Designing a minibinder against a human MAM domain

The starting design is a 68-residue minibinder that lays its third strand alongside a strand of the target and rests its second helix on the neighbouring surface. The target is a MAM domain of human MAM and LDL-receptor class A domain-containing protein 1. All structures and outcomes here are computed predictions, and experiments might show something different.

Target sequence: LQCNFETGICNWEQDAKDDFDWTRSQGPTPTLNTGPMKDNTLGTAKGHYLYIESSEPQAFQDSAALLSPILNATDTKGCTFRFYYHMFGKRIYRLAIYQRIWSDSRGQLLWQIFGNQGNRWIRKHLNISSRQPFQILVEASVGDGFTGDIAIDDLSFMDCTL

Starting design: LEERVAAASAAAEREGLPFTAAIVLDDDGEPDFEFTFRGPDGTVEYVIRMDPDDSPAMFRAALEELRR

Computed backbone of the complex, before any changes:
């Protein structure tokens, strides 16, 4: 239940109902003054990650969503979703994590963050519990300018099962 | 700089959620405004870090997203 994006997007899926898809890439993103220069896993320009491009043709607030495999219900201790994100640029808008039970909705918001977080990969852990099978949805939304590339890498579930 | 924070804070106050505001420096040493809102149960923090004068539409949209 780990994905470092080096060989694809593993068991994650791009949501067909969003506005656009995440892009798997390596090295610097195309736009200056935004995005990572290297991935989190290898720490090199050859390593891969997913990102959203905030340039044309995307419009402000267009979003891309990435869906985990369906995970088993948890016990009362829950399990952990860990990920790294990179949110660097003057036009960085939003990254959000949802817990989805039913496929016709985005689900319950677990965490979100807005705006420039500096030119570094940041680690985040979220504790998750669910009485029912669930998915994690990772959503990023484009800002109102070019310098708003948001990236993710090294997605992992700890003590979750499928 | 304080006047700009006060203006942005006034917009944030209309959301009715408790928040704190701070000036933080970006990688170039330039100021960004960091607003930390507490959720309804007081344990969840929602962070907005941006310059509202450079990106007023994004700041307004972020505040609207918090209203949910």
């Amino acid at each position: 239940l780990q994905c470092n994006f080096e060989t694809g997007i593993c068991n994650w899926e791009q949501d067909a109902k969003d506005d656009f898809d995440w892009t798997r890439s390596q090295g610097p993103t195309p736009t200056l003054n935004t995005g990572p220069m290297k991935d989190n896993t290898l720490g090199t320009a050859k390593g891969h990650y997913l990102y959203i491009e905030s340039s044309e043709p995307q419009a402000f607030q267009d979003s891309a969503a990435l869906l985990s495999p369906i995970l088993n219900a948890t016990d009362t201790k829950g399990c952990t979703f860990r990920f790294y994100y990179h949110m660097f640029g003057k036009r960085i808008y939003r990254l959000a994590i949802y817990q989805r039970i039913w496929s016709d909705s985005r689900g319950q918001l677990l965490w979100q963050i807005f705006g420039n977080q500096g030119n570094r990969w940041i680690r985040k852990h979220l504790n998750i519990s669910s009485r029912q099978p669930f998915q994690i949805l990772v959503e990023a939304s484009v800002g109102d300018g070019f310098t708003g590339d948001i990236a993710i890498d090294d997605l992992s579930f700890m003590d979750c099962t499928l | 700089l304080e006047e700009r924070v006060a203006a942005a804070s006034a917009a944030a106050e209309r959301e009715g959620l408790p928040f704190t505001a701070a000036i933080v420096l970006d990688d170039d040493g330039e100021p960004d405004f960091e607003f930390t809102f507490r959720g309804p149960d007081g344990t969840v923090e929602y962070v907005i870090r941006m310059d509202p004068d450079d990106s007023p539409a994004m700041f307004r949209a972020a505040l609207e997203e918090l209203r949910r």

On the binder's strand, Val47 and Arg49 hydrogen-bond backbone to backbone with target Phe114, and Arg49 also with target Asn116. Binder Tyr46 lies against target Gln112, while binder Ile48, Ala62 and Glu65 gather around target Phe114. On the helix, Met58 nestles among target Phe60, Arg91, Ile92, Tyr93, Gly143 and Asp144.

Each step modifies the baseline, meaning the best design so far, and its changes carry forward only if it scores above that design.

Step 1 is I48L, on the strand, and it scores below the baseline. Leucine touches target Phe114 as isoleucine did, and the strand gains contacts nearby, but binder Met58 loses target Ile92. The different branching may shift how the binder sits.

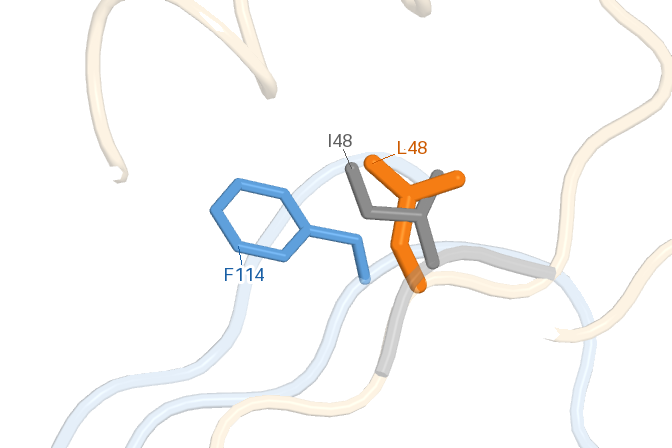
I48L beside target Phe114, with the old side chain in gray, the new one in orange and the target in blue. Throughout, dashed lines are the polar contacts of just the one model drawn; the discussion ignores those that don't recur across predictions.

Step 2 combines M50F on the strand with M58A on the helix and scores far below the baseline. Binder Met50 had only grazed target Ile92, Phe114 and Gly115, whereas Met58 was well surrounded. Emptying the Met58 site is a plausible cause, but the variant cannot be placed reliably on the target, and either change could be responsible.

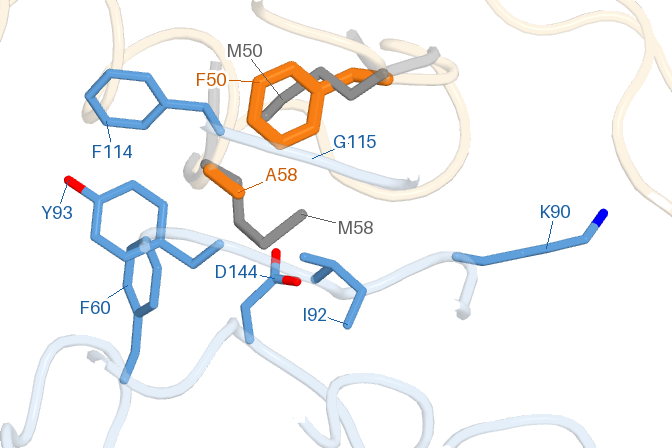
M58A and M50F with target Phe60, Ile92, Tyr93 and Phe114.

With V47I on the strand and A62M on the helix, step 3 scores below the baseline. Methionine reaches target Tyr93 as well as Phe114, but binder positions 47 and 49 lose their backbone bonds to Phe114. Extra bulk under the helix may be prying the strands apart.

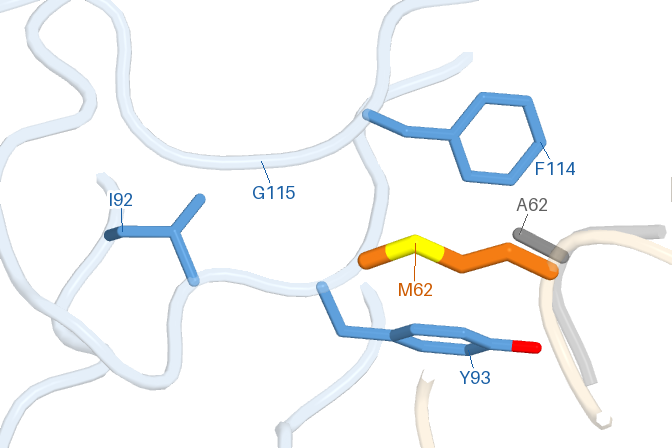
A62M with target Ile92, Tyr93, Phe114 and Gly115.

Step 4, Y46T on the strand, scores above the baseline and is carried forward. Tyrosine simply rested on target Gln112, while threonine keeps that contact and adds a hydrogen bond to its backbone. A short side chain probably holds its hydroxyl at a more useful distance from the target strand.

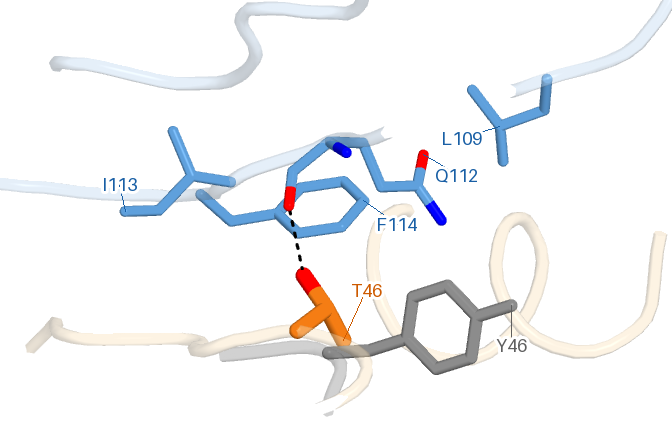
Y46T with target Leu109, Gln112, Ile113 and Phe114.

Step 5 pairs V47I with S55D, in the loop before the helix, and scores level with the baseline. Binder Ile47 adds a backbone bond to target Gln112 and touches target Ile113. Binder Asp55 turns serine's hydrogen bond to target Arg91 into a salt bridge, but sits near the negative target Asp144. With bonds also lost from binder positions 46 and 49, gains and costs may cancel.

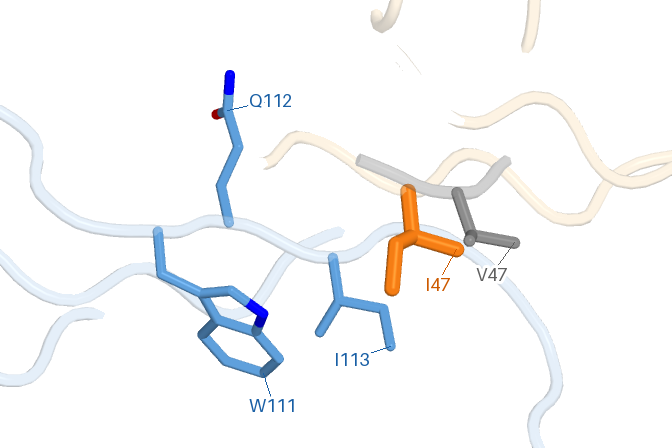
V47I with target Trp111, Gln112 and Ile113.

The strand change R49H, in step 6, scores below the baseline. Histidine keeps the backbone bonds, adds contact with target Gly115 and Asn116, and removes a positive charge near target Arg120. These contacts do not explain the drop.

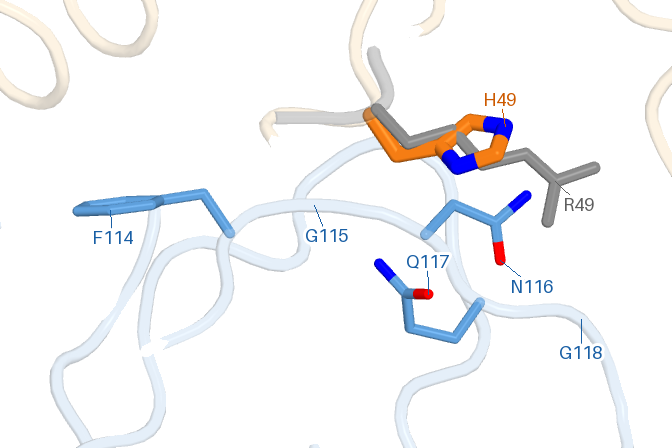
R49H along the target stretch from Phe114 to Gly118.

In step 7, A61M on the helix scores about even with the baseline. Methionine retains alanine's contacts with target Phe60 and Tyr93 and extends to target Gln61. There appears to be room here, but little reward for filling it.

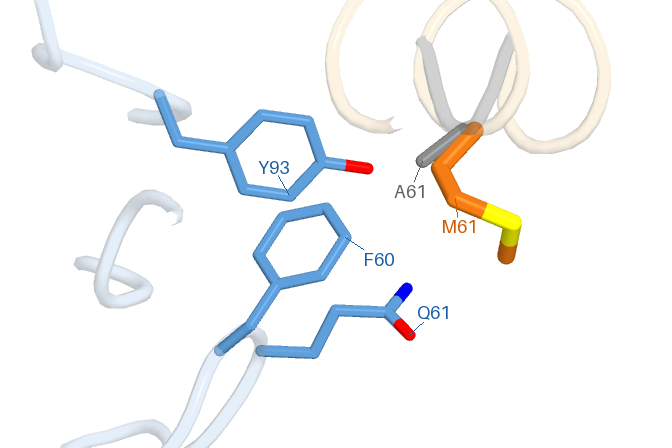
A61M with target Phe60, Gln61 and Tyr93.

Step 8 makes the helix change A57N and also scores level. Like alanine, asparagine only skims target Phe60 and Asp144, which suggests a position on the fringe of the interface.

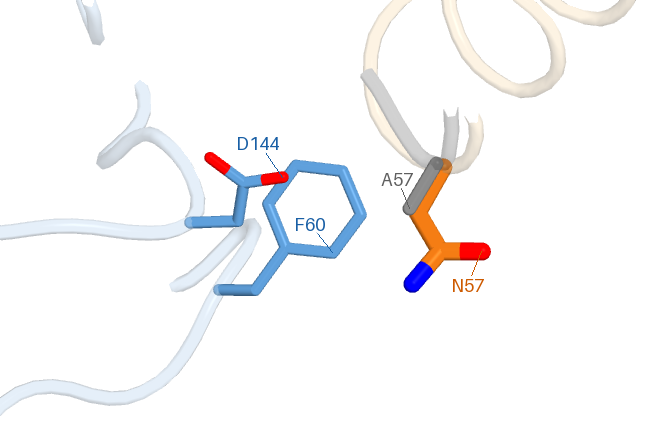
A57N with target Phe60 and Asp144.

D54T in the loop and E65D on the helix make up step 9, which scores below the baseline. Position 54 loses its backbone bond to target Arg91, and binder Ser55 lets go of that arginine too. Binder Asp65 finds hydrogen bonds to target Tyr93 and Gln112 but lacks glutamate's salt bridge to target Arg94. The shorter acid may not reach, though the loop could equally account for the result.

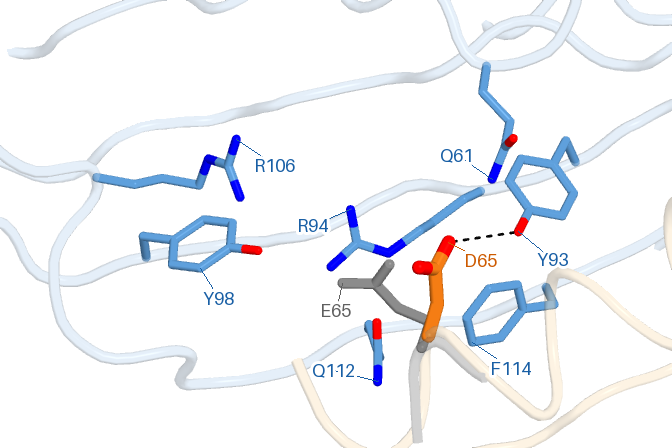
E65D with target Tyr93, Arg94, Arg106, Gln112 and Phe114.

Step 10, D54S with A57R, scores on a par with the baseline. Serine preserves the backbone bond to target Arg91, so that bond does not need aspartate. Arginine settles against target Phe60, which alanine had only brushed, without evident benefit.

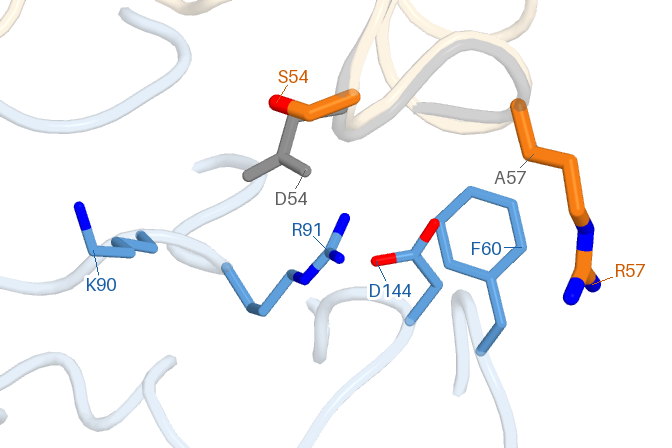
A57R and D54S with target Phe60, Lys90, Arg91 and Asp144.

Step 11 places V47Y and R49Q on the strand, and the design scores below the baseline. Both positions keep their backbone pairing. Tyrosine adds contact with target Ile113 and Gln117, and glutamine bonds to the backbone of target Asn116. The contacts offer no clear reason, although this step and step 6 both remove binder Arg49.

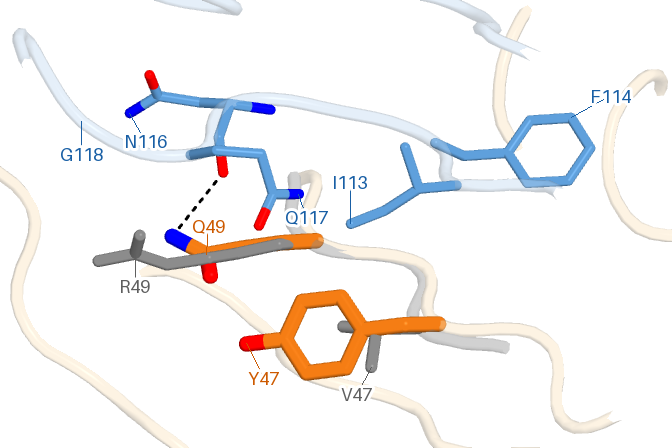
R49Q and V47Y with target Ile113, Phe114, Asn116 and Gln117.

In step 12, M50T and A62V together score far below the baseline. Threonine gives up methionine's light contact with the target, valine adds contact with target Tyr93, and binder Ile48 comes away from target Phe114. As in step 3, a larger residue at 62 accompanies a disturbed strand, but neither step isolates it.

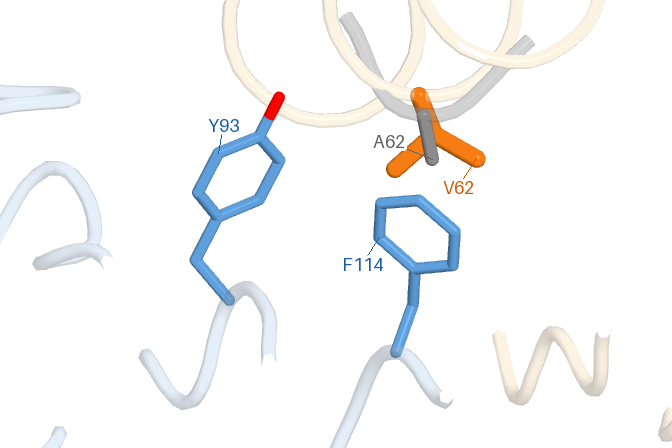
A62V with target Tyr93 and Phe114.

M58F alone, in step 13, scores far below the baseline. Of all the target residues that enclosed methionine, phenylalanine keeps only Tyr93. The site seems to need a slim, flexible hydrophobic chain, which a rigid ring cannot imitate.

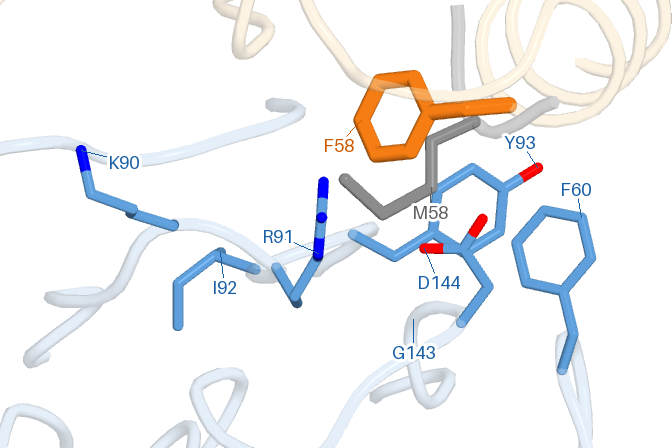
M58F with target Phe60, Arg91, Ile92, Tyr93, Gly143 and Asp144.

Step 14, A61Y, scores much the same as the baseline. Tyrosine behaves as methionine did, keeping target Phe60 and Tyr93 and adding target Gln61. The bond to Tyr93 comes from the binder's backbone, which may explain the tolerance for different side chains.

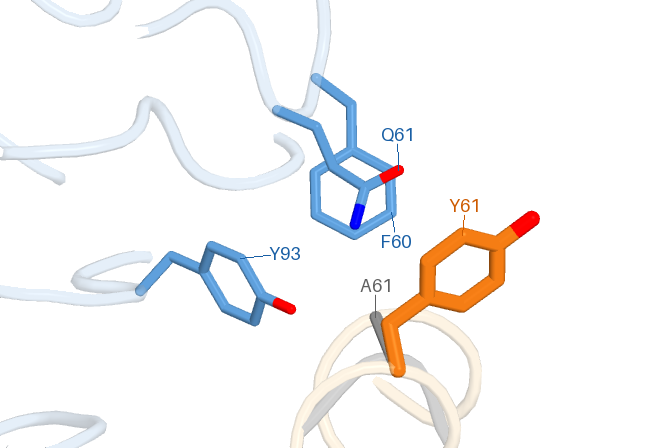
A61Y with target Phe60, Gln61 and Tyr93.

Step 15 joins E45T and V47I on the strand and scores above the baseline, so both are kept. Binder Glu45 had hardly met target Gln112. Now binder Thr45 and Ile47 both pair with its backbone, and Ile47 leans on target Ile113, although binder Arg49 loses its bond to target Asn116. Both new residues are beta-branched, a shape that favors strands and may firm up the pairing. V47I made the same contacts in step 5 without a net gain, hinting that E45T matters, but that change is not tested alone.

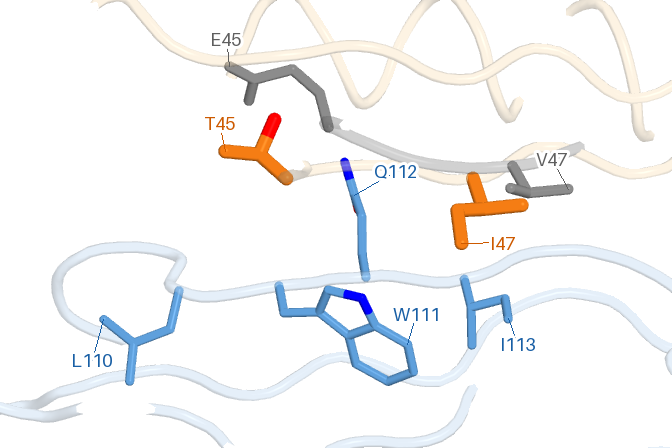
V47I and E45T with target Leu110, Trp111, Gln112 and Ile113.

S55D returns by itself in step 16 and scores level with the new baseline. Serine was only in glancing contact here, and aspartate forms a salt bridge to target Arg91. Its closeness to target Asp144, and the loss of binder Asp54's bond to Arg91, probably offset the gain.

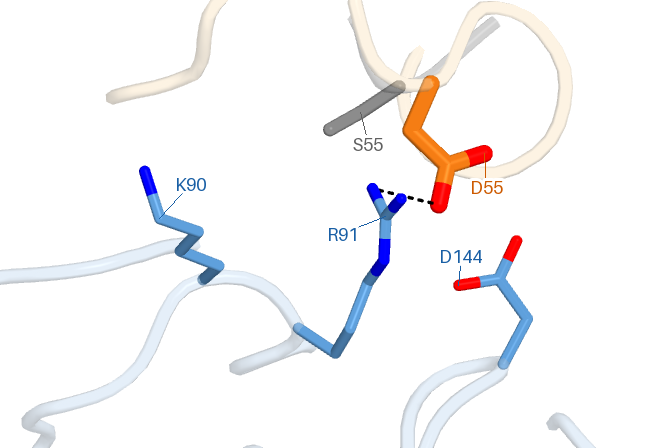
S55D with target Lys90, Arg91 and Asp144.

Step 17, T46S, scores slightly above the baseline and is kept. Serine still touches and hydrogen-bonds to target Gln112, while shedding threonine's contact with target Phe114. The small gain has no obvious source in the contacts, but it suggests that the methyl group is dispensable.

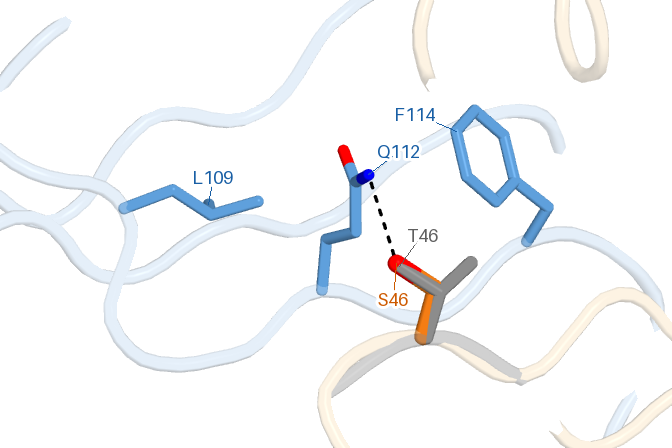
T46S with target Leu109, Gln112 and Phe114.

The best design overall carries E45T, Y46S and V47I. It scores far above the starting design, and its interface is predicted with confidence.

Final design: LEERVAAASAAAEREGLPFTAAIVLDDDGEPDFEFTFRGPDGTVTSIIRMDPDDSPAMFRAALEELRR

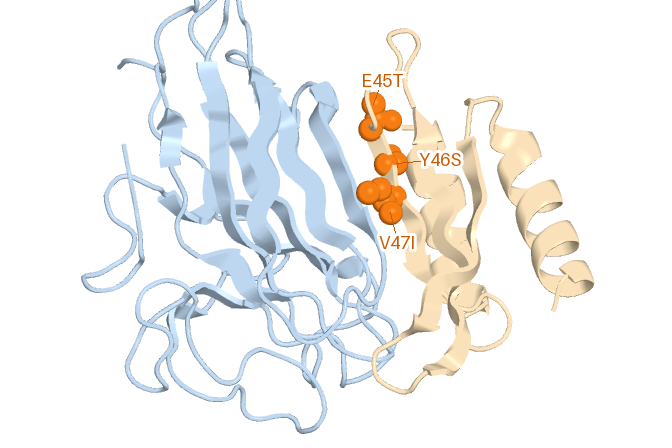
The whole final complex, with the target in pale blue, the binder in pale orange and the side chains that differ from the start as orange spheres.

The predictions favor a binder strand that pairs with the target backbone from Gln112 to Phe114. It does best with threonine at 45 and isoleucine at 47 together, and a small hydroxyl side chain at 46 facing target Gln112. Isoleucine is preferred to leucine at 48, and arginine to histidine at 49. On the helix, the predictions favor methionine at 58 in the site around target Phe60 and Tyr93. Paired changes suggest, less firmly, keeping binder Met50 and a small Ala62 beside target Phe114, a long acid at 65 for target Arg94, and the loop's hold on target Arg91.

Binder positions 55, 57 and 61 tolerate the replacements tried but gain nothing from them. The things to avoid are a rigid ring at 58 and, probably, a very short side chain there or extra bulk at 62.